Designing a minibinder against a BrnT family toxin

The binder covers a surface of helices, strands and loops rich in lysine and arginine. It belongs to a BrnT family toxin from Gammaproteobacteria.

Target sequence: MNYEWDEKKRAANLEKHGLDFLSAIEVLESAELLVVRDNRKDYGEERLIAYGCLNNRVYVVVYVQRRPKVVRLISFRKANRREVMFYETALSRGT

Starting binder, with 90 residues and three helices: GLSVAEKYEIIDEMPDDTEDLLNKADEYLEQAESASGAEARRLIDKAEALLNQAEALGRELEAFAGKPFKYLRNFLRDLRAEVAQKRAQQ

Predicted starting complex, target first:
Amino acid sequence: MNYEWDEKKRAANLEKHGLDFLSAIEVLESAELLVVRDNRKDYGEERLIAYGCLNNRVYVVVYVQRRPKVVRLISFRKANRREVMFYETALSRGT
Amino acid sequence: GLSVAEKYEIIDEMPDDTEDLLNKADEYLEQAESASGAEARRLIDKAEALLNQAEALGRELEAFAGKPFKYLRNFLRDLRAEVAQKRAQQ
Repeated sequence: MNYEWDEKKRAANLEKHGLDFLSAIEVLESAELLVVRDNRKDYGEERLIAYGCLNNRVYVVVYVQRRPKVVRLISFRKANRREVMFYETALSRGT
Repeated sequence: GLSVAEKYEIIDEMPDDTEDLLNKADEYLEQAESASGAEARRLIDKAEALLNQAEALGRELEAFAGKPFKYLRNFLRDLRAEVAQKRAQQ
């Protein structure tokens, strides 16, 4: 899997959230990943939301599957309370 | 006017910025659940200030995009209801 990003978005994400896109790769490669379509906003492109857990913390990665082996990272942040509940509920049903 | 690239960048980033404000308000309201008295009031006030900013930015986003962002509207609505509930308990 190859990962790419816009450097302006990486720098902005690091400034806003204190999180490096390299750590988002760890989330995307985690064993208990939940992926849904990003329907929160109407984009000109199809975006996906991955929820994954690192060090007992749920994270959110927004990305685009550009090609079968190419993922473009858009944003990376900690999950909010609603997202943690969603992830934990979905994971308990899928396990 | 704005170039095509600049318009695309705004549409891509304004929803994220609005959501960031809502997520920060969510954090303050979570902290307020474990606080009391003046500390709880300060956390609720910080959350409400962020909700006001998110609402203003969200209105600009919807005007620019020409359409509503229902996820952001619903999130804002729910957090405002939580603020009102917590203030009534003060």

At the outset, acidic side chains along binder helix 1 pair with target K9, K16, R40, K41, R47, R77 and R81, while helix 3 meets target R40, R81 and R82. Every structure and every effect on binding here is computed, with none measured. Each variant makes replacements in the running best, initially the starting binder.

Q: What happens with L29->Y + E33->Q + F69->E + F75->W?

A: The predicted loss is large. Originally, binder E33 pairs with target R81, L29 grazes it, and F69 and F75 rest against target K41 and R82, respectively. The variant cannot be placed reliably, so its contacts are unknown and no single replacement can be blamed.

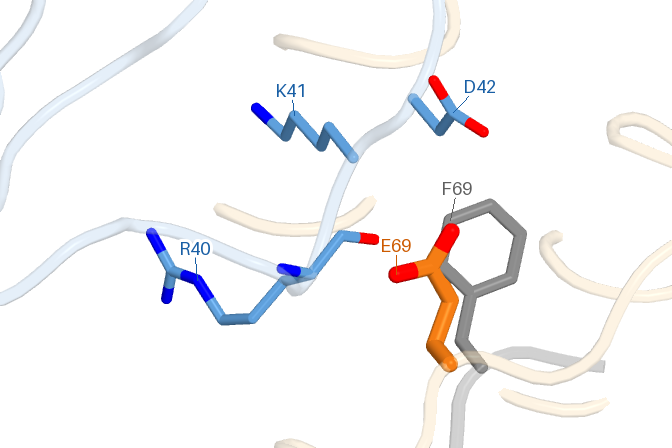
F69->E near target R40, K41 and D42, with the old side chain gray, the new one orange and target residues blue. The close-ups each come from a single predicted structure, whose polar contacts are dashed; the text counts only contacts that most of the models share.

Q: What does P15->F do in helix 1?

A: Predicted affinity increases greatly, and this becomes the running best. Proline lies against target K41, whereas phenylalanine covers both R40 and K41, and binder D12 gains a salt bridge to that lysine. The ring probably suits the hydrocarbon stems of these basic side chains, and removing proline may also help the helix.

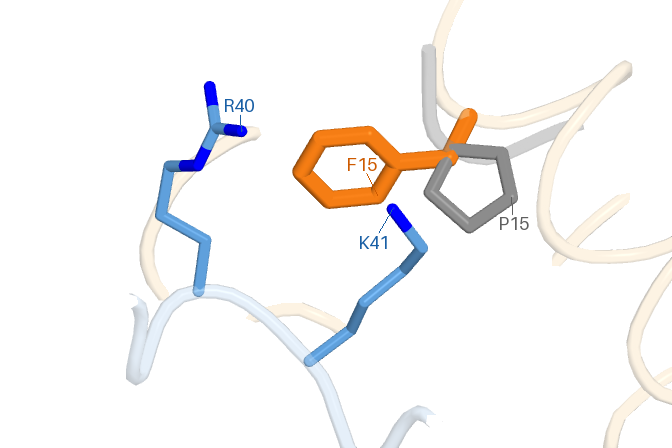
P15->F beside target R40 and K41.

Q: How does D12->Y + N23->M + F69->L + E82->A fare?

A: It is expected to be a much weaker binder, and no dependable arrangement emerges. The replacements remove the charges that link binder D12 to target K9, K41 and R47 and binder E82 to target R81. The amide bonded to target N80 and the position 69 ring against target K41 also go. Any of these could matter.

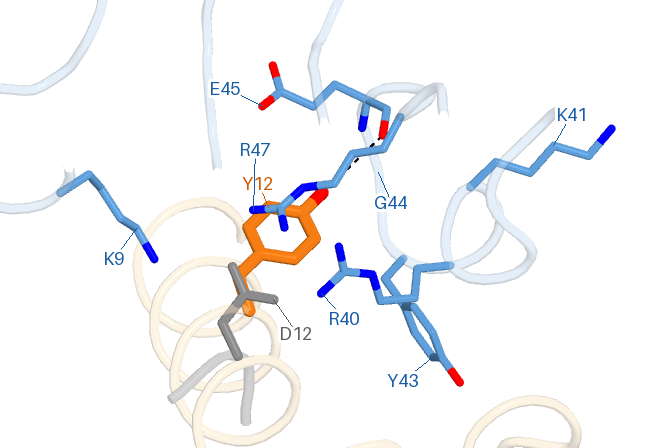
D12->Y amid target residues including K9, K41 and R47.

Q: What follows from Y8->R + D16->E + A56->S + D78->E?

A: There is a predicted gain, and all four replacements are carried forward. Binder E16 forms a salt bridge with target K16, which D16 only skims in the preceding design. E78 keeps the bridge to target R82 and adds packing. Glutamate's extra reach may help, though neither change is isolated. Meanwhile, binder position 8 loosens its contact with target Y43, S56 stays off the interface, and D12 loses its bridge to target K9.

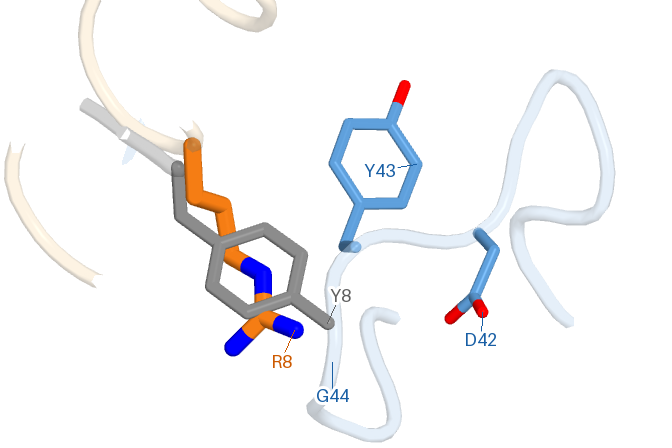
Y8->R near target D42, Y43 and G44.

Q: Where does E30->N + F69->I + E78->R + L79->F lead?

A: It is predicted to destabilize the complex greatly. In the running best, binder E30 and, faintly, L79 touch target R81, F69 meets target K41, and E78 pairs with target R82. Arginine at 78 could repel that partner, but there is no trustworthy model of the new contacts to check.

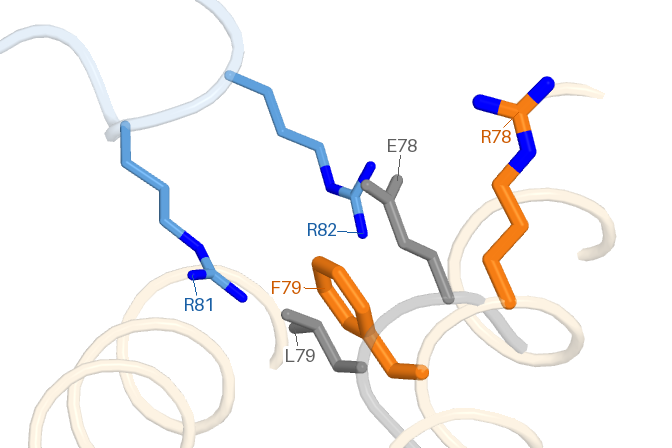
E78->R + L79->F beside target R81 and R82.

Q: What about L29->Y + E33->T + F69->Y + E82->R?

A: The predicted effect is strongly negative. Target R81 loses its salt bridges to binder E33 and E82 and now faces a positive charge at binder position 82, a likely source of repulsion. Binder D26 also loses its packing and backbone hydrogen bond with target R81. The tyrosines merely preserve the earlier contacts, marginal with target R81 and closer with target K41.

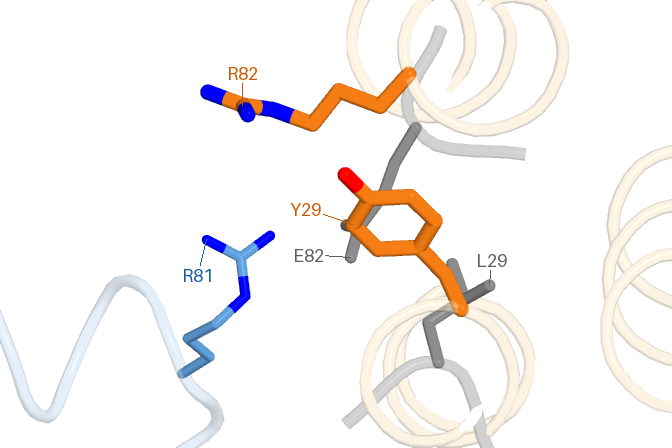
E82->R + L29->Y around target R81.

Q: What comes of D12->N + E16->I + D20->Q + D26->E, all in helix 1?

A: Predicted affinity decreases sharply, and the binder's placement becomes uncertain. The first three replacements neutralize acids paired with target K41, R47 and K16, and the fourth lengthens the aspartate holding target R81. Weaker charge complementarity is a plausible cause.

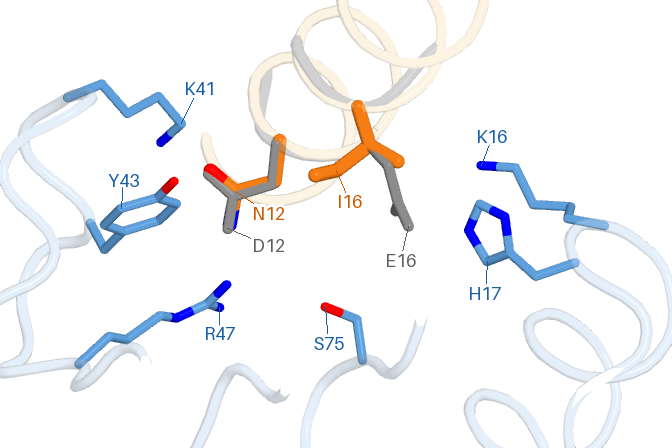
D12->N + E16->I, overlaid on the earlier design's pose, near target K16, K41 and R47.

Q: Does G58->L in helix 2 make a difference?

A: Predicted affinity is essentially unchanged, and the replacement is not kept. Neither residue has a lasting contact with the target. Binder E78 stops nestling against target R82, apparently at little cost.

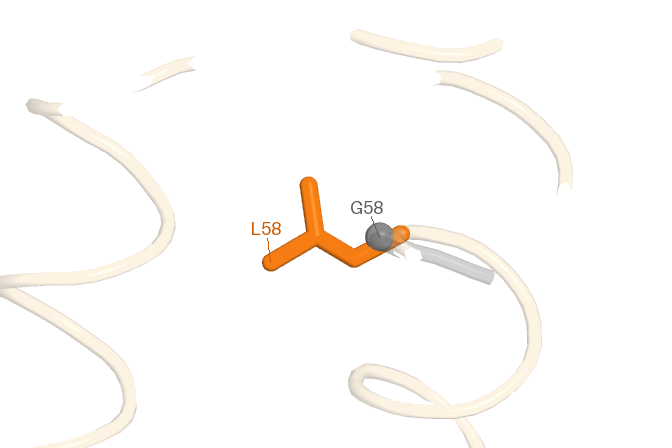
G58->L, with no target residue close enough to draw.

Q: How does N23->L + E27->R + E30->A + F75->L compare?

A: It brings a large predicted loss. Binder position 23 trades a hydrogen bond to target N80 for packing against target R77. Binder A30 still meets target R81, but L75 loses target R82, and R27 gives up a faint contact with target K78. Binder E19 also loses its bridge to target R77, and D26 its bond to the target R81 backbone. The new contacts seem a poor exchange for the old.

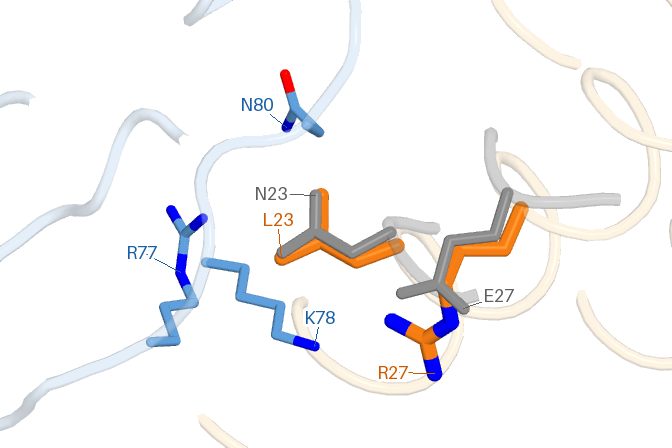
N23->L + E27->R near target R77, K78 and N80.

Q: What is the effect of T18->V in helix 1?

A: The predicted effect is about neutral, so threonine stays. Valine is similar in size, and neither side chain steadily engages the target. Binder R8 settles against target Y43 without evident benefit.

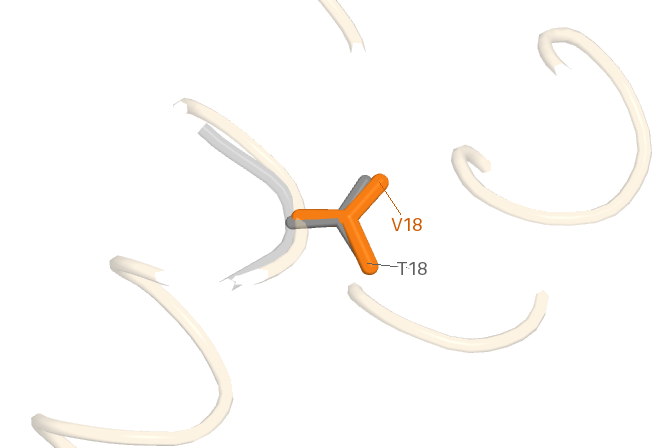
T18->V, with no target residue within drawing distance.

Q: What results from D12->S + L29->M + K67->Y + E82->D?

A: This is expected to be a far weaker binder, with no reliable bound geometry. Binder L29 and K67 make only glancing contacts beforehand, with target R81 and D42. Suspicion therefore falls on removing the charge that pairs with target K41 and R47, or on shortening the acid that reaches target R81.

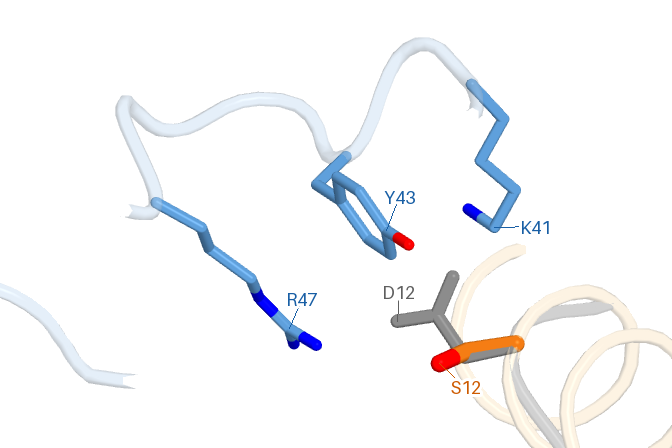
D12->S, superimposed on the earlier design's pose, near target K41, Y43 and R47.

Q: And D20->L + E33->N + E78->K + L79->F?

A: Predicted affinity decreases greatly. Binder positions 20, 33 and 78 lose their salt bridges to target K16, R81 and R82, respectively, leaving slight contact or none. F79 loses leucine's light touch on target R81. Stripping partners from several basic residues at once probably explains the result.

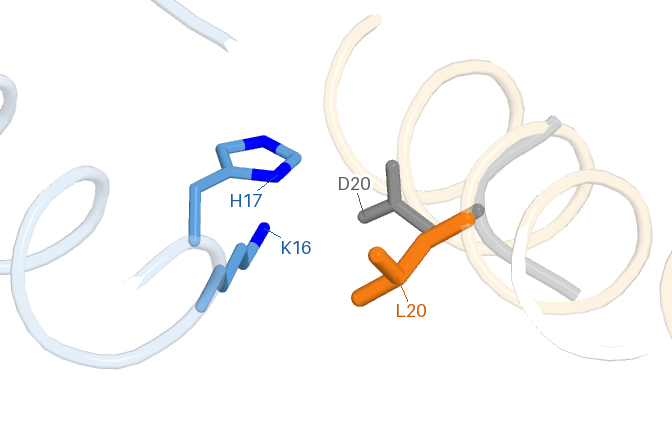
D20->L beside target K16 and H17.

Q: What does N23->T do on its own?

A: It is predicted to destabilize the complex strongly. Asparagine in helix 1 hydrogen-bonds to target N80, which the shorter threonine hardly reaches. Binder D26 also loses its bond to the target R81 backbone, and E78 its packing with target R82. Being polar is apparently not enough here: the amide's reach and geometry seem to matter.

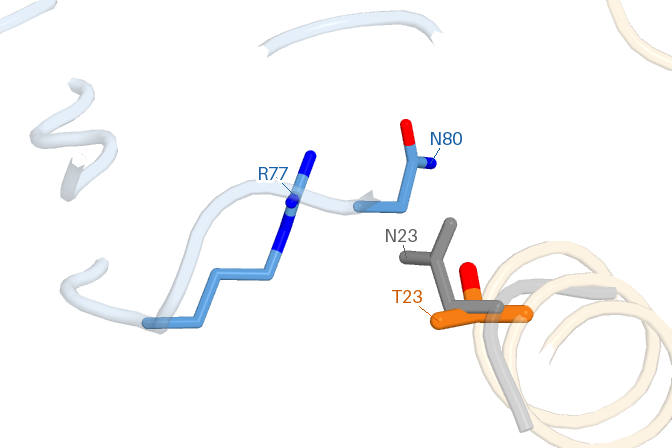
N23->T near target R77 and N80.

Q: How does L79->D in helix 3 turn out?

A: The predicted effect is negative. Leucine only brushes target R81, while aspartate forms a salt bridge with target R82. Binder D26 also gains a bridge to that arginine, but loses its packing and backbone hydrogen bond with target R81. An added charge pair may not repay the disturbance of a neighboring contact.

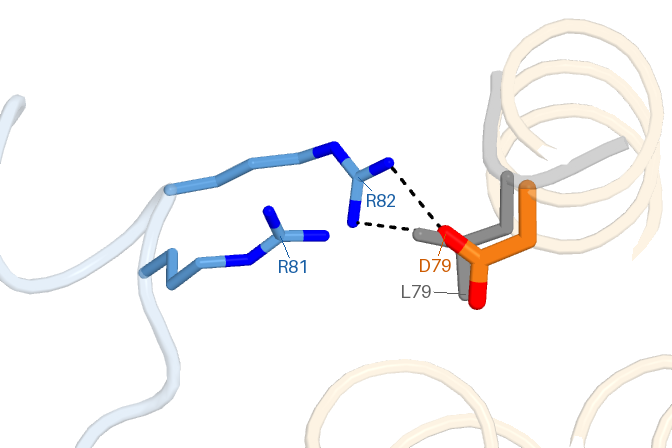
L79->D beside target R81 and R82.

Q: What should we expect from I11->V + E30->Q + E33->P + E78->T?

A: A large predicted loss. Binder V11 and Q30 retain the earlier contacts with target K41 and R81, but P33 and T78 give up salt bridges to target R81 and R82. Although binder D26 and E82 now pair with target R82, F75 leaves it, and D26 loses its bond to the target backbone. Proline may also distort helix 1.

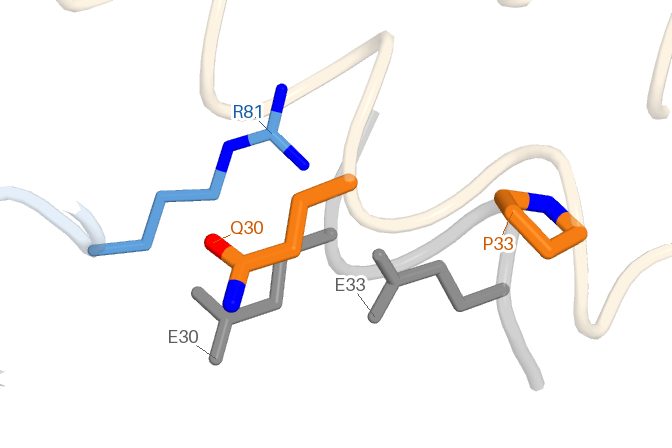
E30->Q + E33->P near target R81.

Q: What happens with A32->L + S34->T + L50->V + A88->E, spread over all three helices?

A: The set is predicted to stabilize the complex and joins the running best. None of these positions holds a steady target contact before or after. Binder D26 gains packing against target N80, while E78 loses packing against target R82. A small adjustment of the helices is possible, but the contacts do not clearly explain the gain.

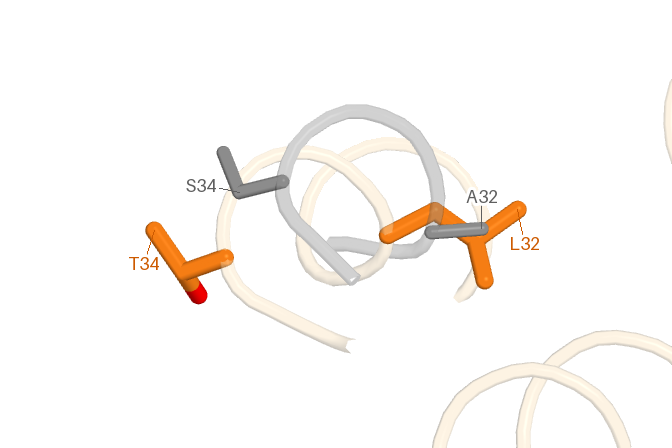
A32->L + S34->T, with no target residue near enough to show.

Q: What does F15->E do in helix 1?

A: Predicted affinity decreases steeply. Glutamate still lies against target K41 but loses target R40 and forms no salt bridge. Binder D12 and F69 also lose their packing with target K41. Even among positive charges, this spot appears to favor a broad ring over an acid.

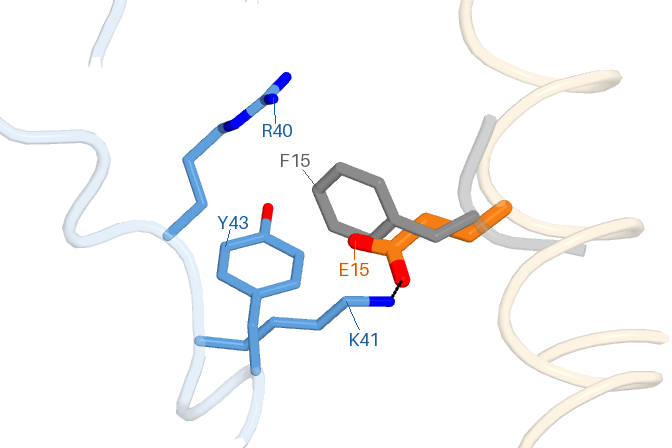
F15->E near target R40, K41 and Y43.

Q: How does R8->L + F15->V + D20->N + F75->W fare?

A: The predicted effect is strongly negative. Binder V15 reaches target K41 but not R40, N20 loses the salt bridge to target K16, and W75 only skims target N80 and R82. Binder L8 leaves target Y43 and G44, and E19 loses its bridge to target R77. The cost may be shared among these changes.

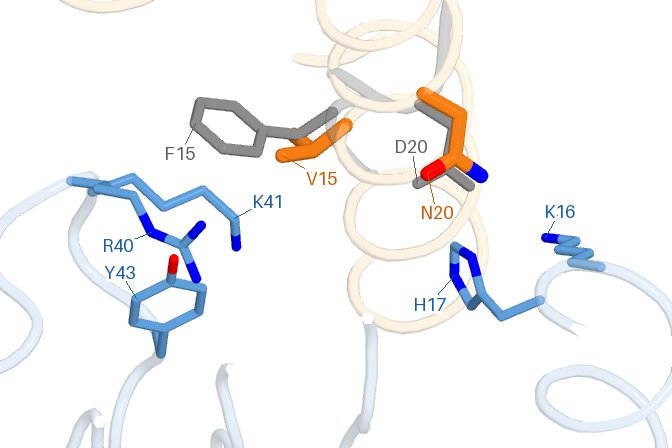
F15->V + D20->N with target K16, H17, R40, K41 and Y43.

The overall best design carries Y8->R + P15->F + D16->E + A32->L + S34->T + L50->V + A56->S + D78->E + A88->E. It is expected to be a much stronger binder than the start, and its interface is modelled with confidence.

Final sequence: GLSVAEKREIIDEMFEDTEDLLNKADEYLEQLETASGAEARRLIDKAEAVLNQAESLGRELEAFAGKPFKYLRNFLRELRAEVAQKREQQ

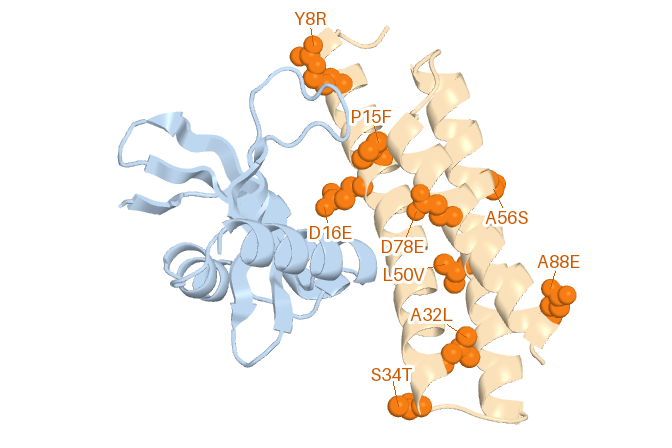
The whole final complex, with the target pale blue, the binder pale orange and side chains that differ from the start as orange spheres.

For this target, the predictions favor well-placed acids supported by aromatic packing. Binder D12 pairs with target K41 and R47, binder E16, D17 and D20 with target K16, and binder E19 with target R40 and R77. Further along, binder D26 and E82 pair with target R81, which E30 also leans against, and binder E78 pairs with target R82. Support for these acids comes from modelled contacts and combined replacements, so their individual worth is uncertain.

The clearest preferences are phenylalanine at binder position 15, spanning target R40 and K41, and asparagine at 23, bonded to target N80. Binder F69, Y71 and F75 add rings against target K41, R40 and R82. The hydrogen bond from binder D26 to the target R81 backbone also looks worth preserving, since every variant seen to lose it has a predicted loss.

The predictions disfavor neutralizing or reversing the interface acids in groups, shrinking the ring at 15, and giving up the amide at 23. They also disfavor adding acids simply because the target is basic, as glutamate at 15 and aspartate at 79 each lower predicted affinity.